A phenylalanine on a strand near the end of the chain, with lysines and arginines nearby, marks the site considered here on a peptidase inhibitor family I36 protein from Varibaculum. The binder is a nanobody of 119 residues, numbered sequentially rather than by an antibody scheme. All structures and effects come from computational assessment of the interface, not from experiment.

Target sequence: MSTFKRLSGALAATAMLISGIVCAPAAQAAPSCSSGYVCMWNGINGTGTKFKYSSSANHTHQIHSVYFNYRKMGTKFTTERNGRGHRITSYTPSQRGFRNWDRINWKACRSHQDFKI

Starting nanobody: QVQLVESGGGLVQAGGSLRLSCGASGTTSSIDLTGWYRQASGKQRELVASIWSDGGTNYADSVKGRFTISRDNAKNTVYLQMNSLKPEDTAVYYCKAFVGGRTILESYWGQGTQVTVSS

The two are predicted to dock like this:
Amino acid sequence: MSTFKRLSGALAATAMLISGIVCAPAAQAAPSCSSGYVCMWNGINGTGTKFKYSSSANHTHQIHSVYFNYRKMGTKFTTERNGRGHRITSYTPSQRGFRNWDRINWKACRSHQDFKI
Amino acid sequence: QVQLVESGGGLVQAGGSLRLSCGASGTTSSIDLTGWYRQASGKQRELVASIWSDGGTNYADSVKGRFTISRDNAKNTVYLQMNSLKPEDTAVYYCKAFVGGRTILESYWGQGTQVTVSS
């Protein structure tokens, strides 16, 4: 009786129907961020809540990943409000793109402060 | 308020070295970032290298491995050591200091120093 493999395979293939729901894996979209913005997420790989900024701001959320997409500005990320405290990291337009932050920094940021290049 | 004075420019043969100095005066404890920029005749001013008060550095790709930015906090001076100079490094070199501000860092320019690299 070789149908168990096919039935298991059919249940795996049609097992997306166990609850009457067909679930195809959704293609994971690459993290995106509009030109002139810096985008931040409270999850790695651009997961969780997205926070989008076009100017300096104070933060209460965590930052696990960042897409830096400013064109004419750099920014620094700091441990205190209003660009004060210790500098965690910084970006300039030559460093545009997506990256994850090291876990040690996930709860550290309280602001970013922009500067013209 | 911050005032910047560049020095150390001059004429040098290709392959030679120069060290530029950017001396700062005024409220220098407020300086967060200092950058060296250059402007060749007929071109836009470009960032060459920068250094944060905590020592973090950045370089333009065209100068990596040849130029080194450093700072001496006791002298309130930022240096640009330029080695293996090429004719295309010929430009006026400016330093720019970034200080605290309300929403963005405020900035101040020096007057510039000419670097000319002859073949």

That phenylalanine, target Phe115, initially touches the binder's Leu33 in CDR1, Trp52 in CDR2, and Phe98 and Leu105 in CDR3. Binder Asp32 and Asp54 form salt bridges with target Lys76 and Arg87, respectively, while CDR3 makes hydrogen bonds along the strand bearing Phe115.

The first variant, L105I, has much lower predicted affinity than the starting design. Leu105 lies against target Gln113 and Phe115 and shares a backbone hydrogen bond with Asp114; with isoleucine, the nanobody cannot be placed reliably. Moving the side-chain branch closer to the backbone may disturb this pairing.

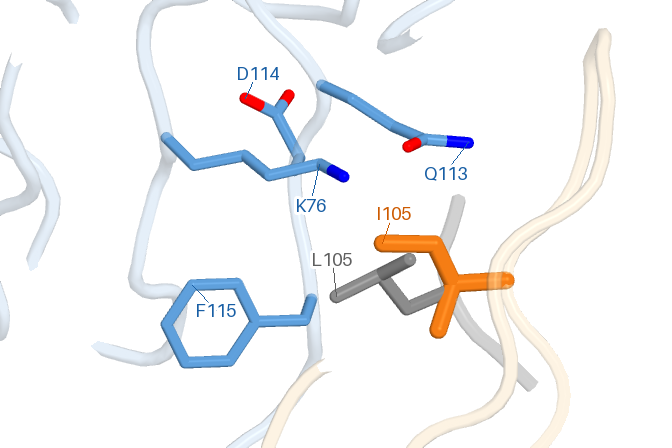
L105I overlaid on the earlier pose, with the old side chain gray, the new one orange, and target Lys76, Gln113, Asp114 and Phe115 blue. The close-ups each come from a single predicted structure, whose polar contacts are dashed; the text follows the consensus of the predictions, so the two can differ.

With W52I+N58S, predicted affinity decreases sharply. Trp52 contacts target Lys76, Arg87, Ser90 and Phe115 and hydrogen-bonds to Ser90, whereas binder Asn58 only grazes target Gln95. No convincing complex emerges. Loss of the broad indole ring is the likelier cause, although the substitutions are not separated.

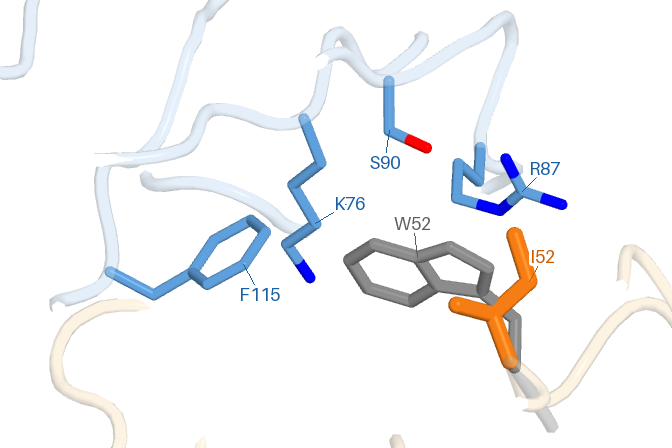
W52I overlaid on the earlier pose, among target Lys76, Arg87, Ser90 and Phe115.

F98W increases predicted affinity. Tryptophan preserves the contact with target Phe115 and adds a hydrogen bond to the backbone of Lys116. Its ring NH, a donor that phenylalanine lacks, plausibly explains the gain. This variant becomes the best design so far.

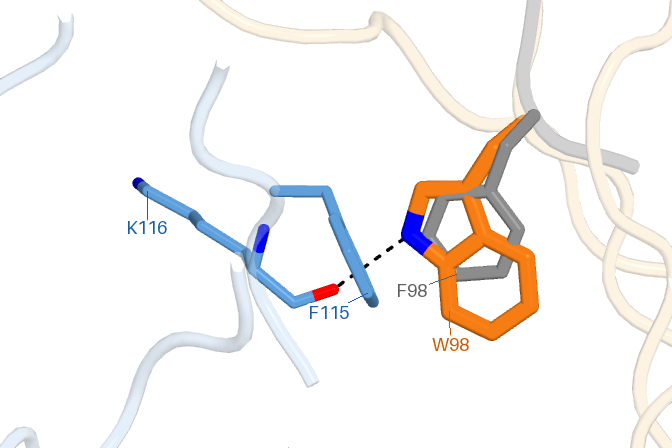
F98W beside target Phe115 and Lys116.

Built on that design, W52Y+N58D gives far lower predicted affinity. The model no longer settles on a binding position. Tyrosine is aromatic but may be unable to span the Trp52 contacts and also bond to target Ser90; the new charge at binder position 58 could contribute too.

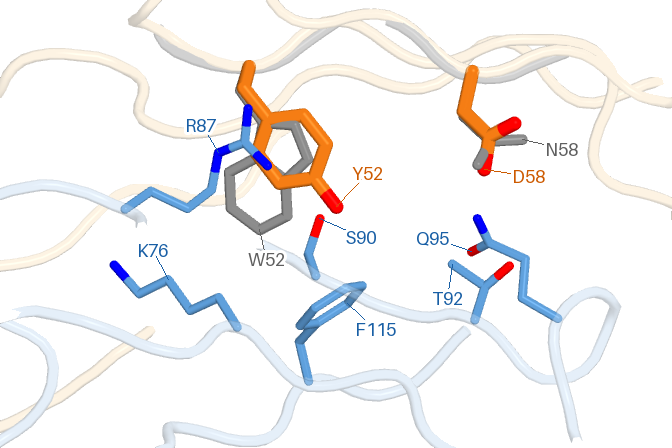
W52Y+N58D overlaid on the earlier pose, near target Lys76, Arg87, Ser90, Gln95 and Phe115.

For W98F+I104L, predicted affinity is lower. Leu104 extends that position's contact from target Asp114 to Phe115 and Lys116, but Phe98 gives up the hydrogen bond to Lys116. The wider contact apparently does not compensate, and Trp98 and Ile104 stay.

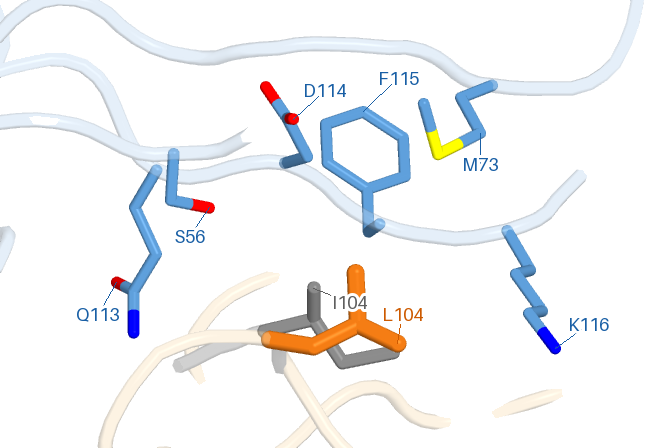
I104L beside target Met73, Asp114, Phe115 and Lys116.

The CDR3 pair G100R+T103D yields higher predicted affinity. Gly100 has no stable partner, while Arg100 approaches target Arg84, a normally repulsive pairing. Asp103 keeps the backbone hydrogen bond that threonine makes to target Ser56. These contacts do not explain the gain. Both substitutions are carried forward.

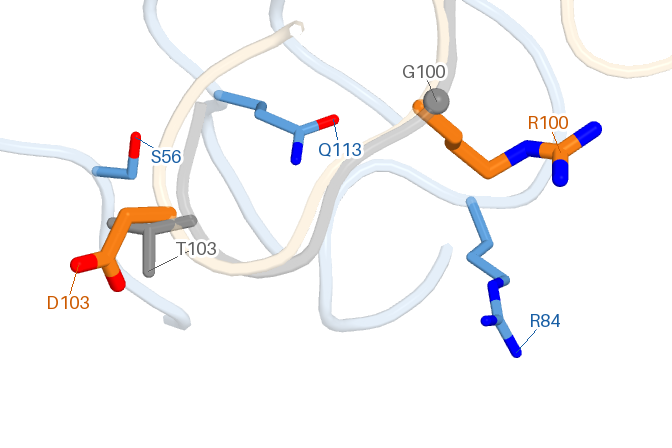
G100R+T103D with target Ser56, Arg84 and Gln113.

D103L+L105S decreases predicted affinity greatly. The nanobody adopts a different pose, in which neither new residue holds a steady contact. Position 103 loses its bond to target Ser56, and position 105 leaves the Phe115 strand. Serine may offer too little nonpolar surface there, though either substitution could drive the shift.

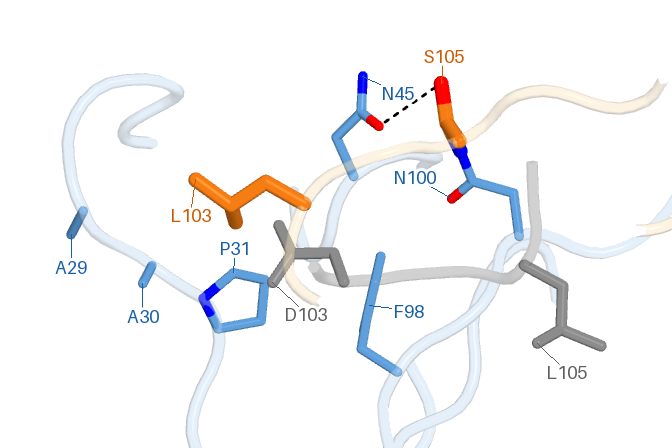
D103L+L105S with the old binder overlaid on the new pose, near target Ala29, Ala30, Pro31, Asn45, Phe98 and Asn100.

With D32G+R100Y, predicted affinity is much lower, and the binding geometry becomes uncertain. Glycine cannot form the salt bridge to target Lys76 and may loosen CDR1, while tyrosine puts a rigid ring at the position near target Arg84. Their effects cannot be separated here.

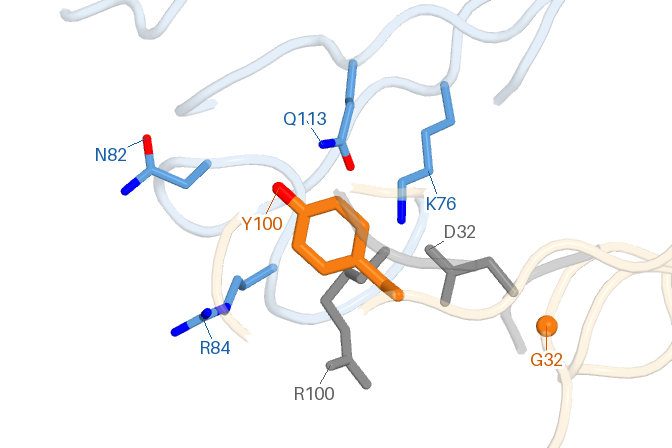
D32G+R100Y overlaid on the earlier pose, near target Lys76, Asn82, Arg84 and Gln113.

D54E brings a large decrease in predicted affinity. Both acids form a salt bridge with target Arg87, so the contacts alone do not account for it. Glutamate's extra methylene may make the bridge costlier to hold in place. Conserving charge does not guarantee an equivalent fit.

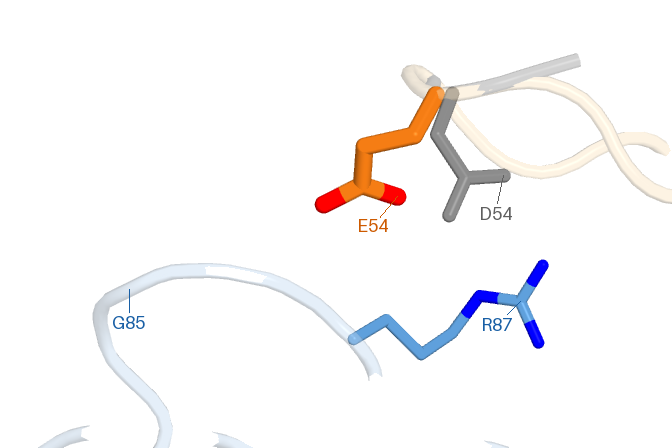
D54E beside target Gly85 and Arg87.

In the D32S+L105Y variant, predicted affinity decreases steeply, and no dependable pose is found. Serine lacks the charge that pairs Asp32 with target Lys76, and tyrosine may be too bulky for leucine's place against target Gln113 and Phe115. Either could be responsible.

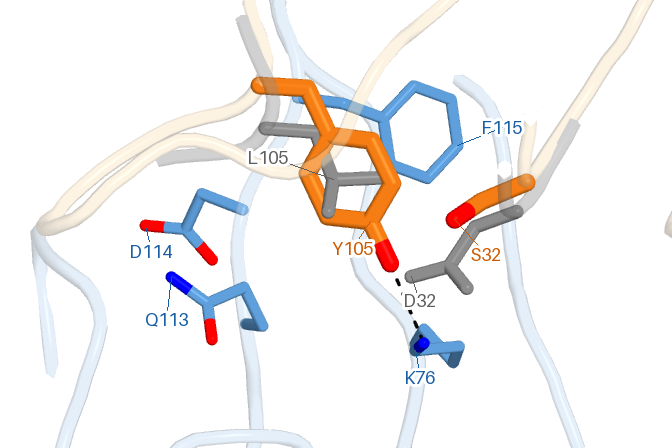
D32S+L105Y with target Lys76, Gln113, Asp114 and Phe115.

I104L on its own lowers predicted affinity. In the best design so far, Ile104 rests against target Met73 and Asp114; leucine keeps Asp114 but exchanges Met73 for Lys116. The isomers are equal in size, which suggests that shape, perhaps through nonpolar contact with the methionine, favors isoleucine.

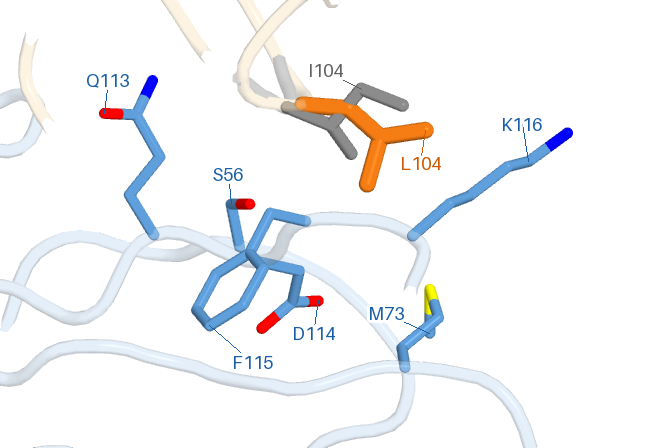
I104L among target Met73, Asp114, Phe115 and Lys116.

After L33Q, predicted affinity is far lower. Leu33 supplies a hydrocarbon surface to target Phe115, and the glutamine variant has no well-defined placement. A polar amide probably gives up water at this spot without gaining a suitable hydrogen-bond partner.

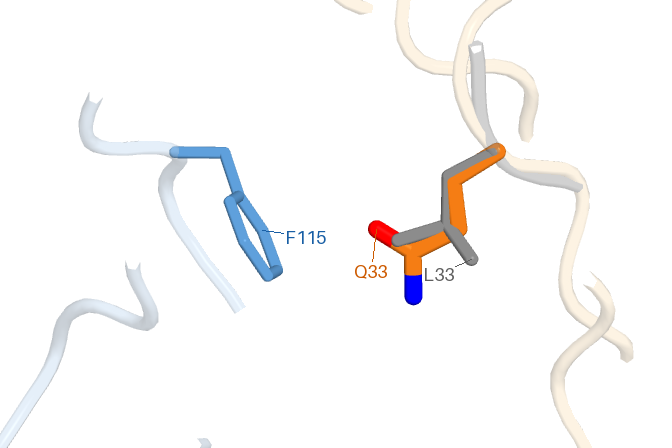
L33Q overlaid on the earlier pose, beside target Phe115.

With D32E+V99A, predicted affinity increases. Glu32 retains the salt bridge to target Lys76, and neither valine nor alanine at 99 steadily touches the target. Elsewhere, binder Asp103 gains a hydrogen bond to target Ser56 and a backbone hydrogen bond to Gln113. The loops may have settled differently, but neither substitution can be credited alone. Both join the best design so far.

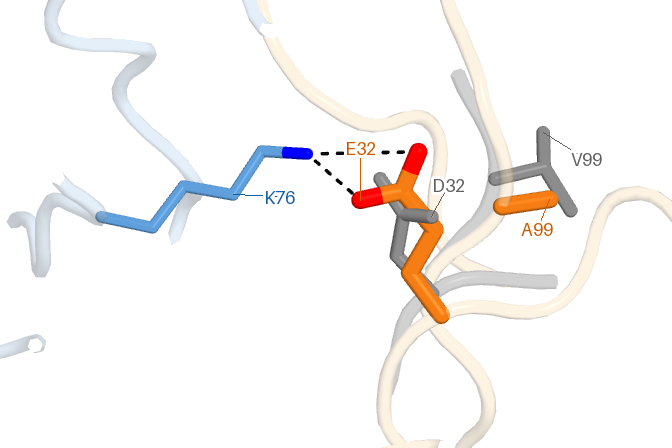
D32E+V99A with target Lys76.

The single substitution R100Y makes predicted affinity much lower. Arg100 now lies against target Arg84 despite their like charges, whereas tyrosine leaves the complex unresolved. Arginine's flat guanidinium groups can stack, and its flexible chain may fit where a rigid ring cannot. Since glycine was accommodated earlier, the ring may be more harmful than the lost contact.

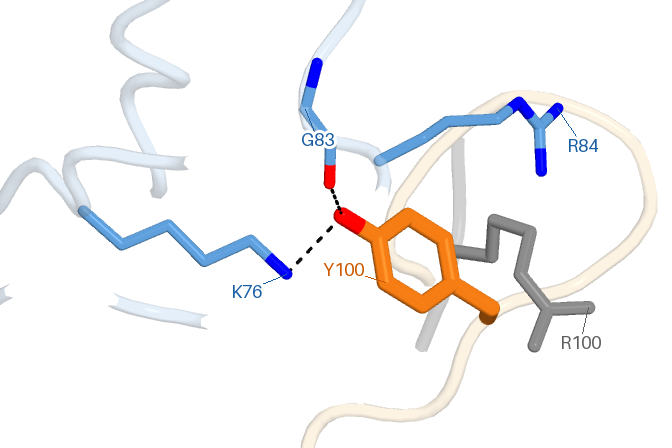
R100Y near target Lys76, Gly83 and Arg84.

For D54Y+R100D, the decrease in predicted affinity is large, and no reliable arrangement emerges. Tyrosine removes the acid that pairs with target Arg87. Asp100 might seem a natural partner for target Arg84, but it does not rescue this variant, and its own effect remains unknown.

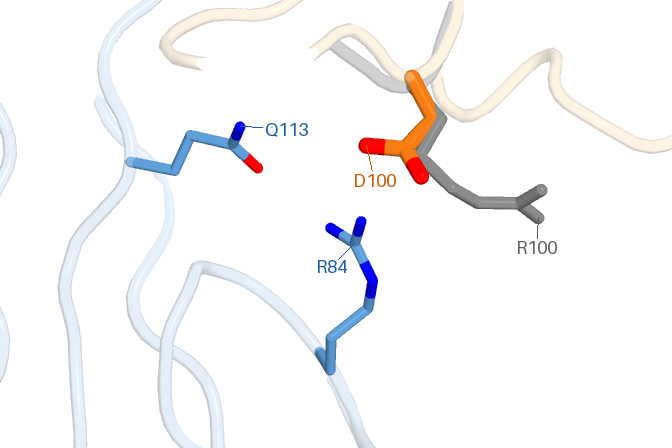
R100D overlaid on the earlier pose, near target Arg84 and Gln113.

E32D+R100F has far lower predicted affinity, with the nanobody's position left in doubt. Asp32 bridges to target Lys76 in earlier designs, so suspicion falls mainly on Phe100, which replaces the arginine against target Arg84. That inference agrees with the behavior of Tyr100.

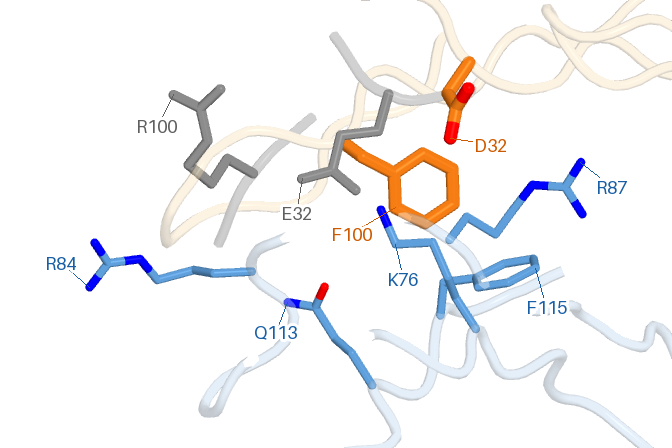
E32D+R100F with target Lys76, Arg84, Arg87, Gln113 and Phe115.

When L33N+I104V is introduced, predicted affinity decreases markedly, and no clear binding mode remains. Asparagine is shorter and more polar than the leucine against target Phe115. Valine trims the side chain that now reaches target Met73, Asp114 and Lys116. Both changes plausibly weaken packing.

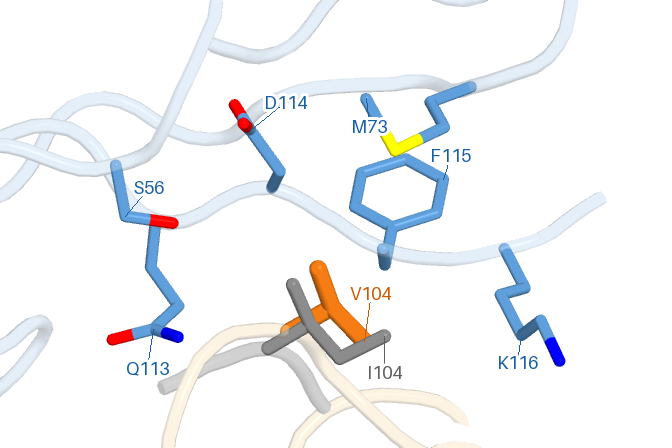
I104V near target Met73, Asp114, Phe115 and Lys116.

D54H+I104P gives much lower predicted affinity and no trustworthy model of the complex. Histidine cannot offer a negative charge to target Arg87. Proline replaces the isoleucine against target Met73 and constrains the backbone just before binder Leu105 pairs with target Asp114. Either change may suffice.

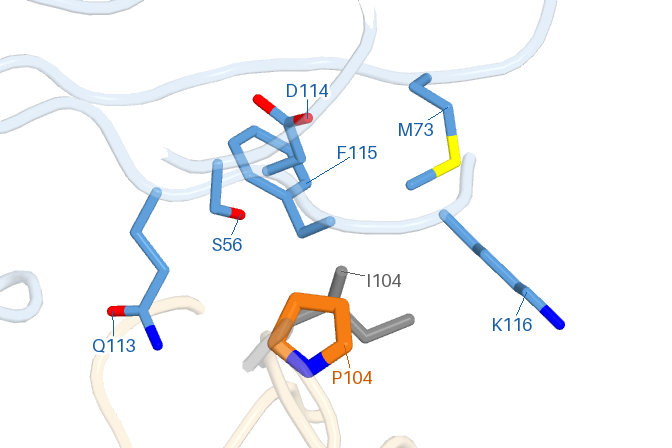
I104P overlaid on the earlier pose, near target Met73, Asp114, Phe115 and Lys116.

The best design overall carries D32E+F98W+V99A+G100R+T103D. Its predicted affinity is much higher than that of the starting nanobody, and its interface is modelled with confidence.

Final nanobody: QVQLVESGGGLVQAGGSLRLSCGASGTTSSIELTGWYRQASGKQRELVASIWSDGGTNYADSVKGRFTISRDNAKNTVYLQMNSLKPEDTAVYYCKAWARGRDILESYWGQGTQVTVSS

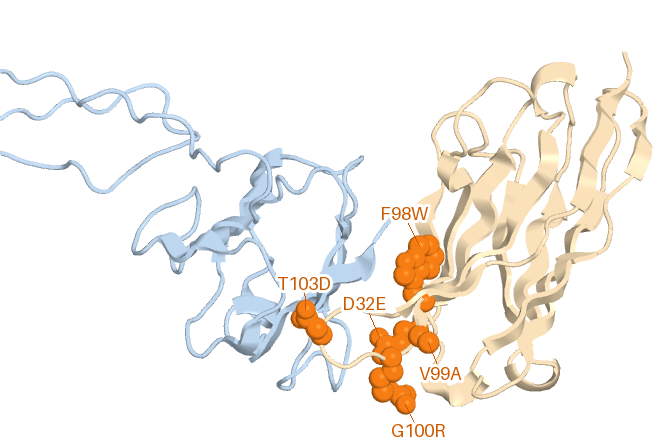
The final complex, with the target pale blue, the binder pale orange, and side chains that differ from the start as orange spheres.

The predictions favor a binder that surrounds target Phe115 with well-fitted hydrophobic side chains: leucine at 33 and 105, and tryptophan at 52 and 98. The tryptophans also hydrogen-bond to target Ser90 and the Lys116 backbone, respectively. Binder Lys96, Gly101, Asp103 and Leu105 fasten CDR3 along the target strand from Gln113 to Lys116, with Asp103 also holding Ser56 and isoleucine preferred at 104 against Met73.

Around this core, the favored design offers acids to the target's basic residues: Glu32 for Lys76, where aspartate also forms the bridge, and specifically Asp54 for Arg87. It keeps Arg100 against target Arg84 and a small Ala99, although each arrived with another substitution. The predictions argue against polar residues at 33, a longer acid at 54, aromatic rings at 100, and swapping leucine and isoleucine at 104 or 105. On the less direct evidence of paired substitutions, they also discourage shrinking Trp52 or removing the negative charge at 32 or 54.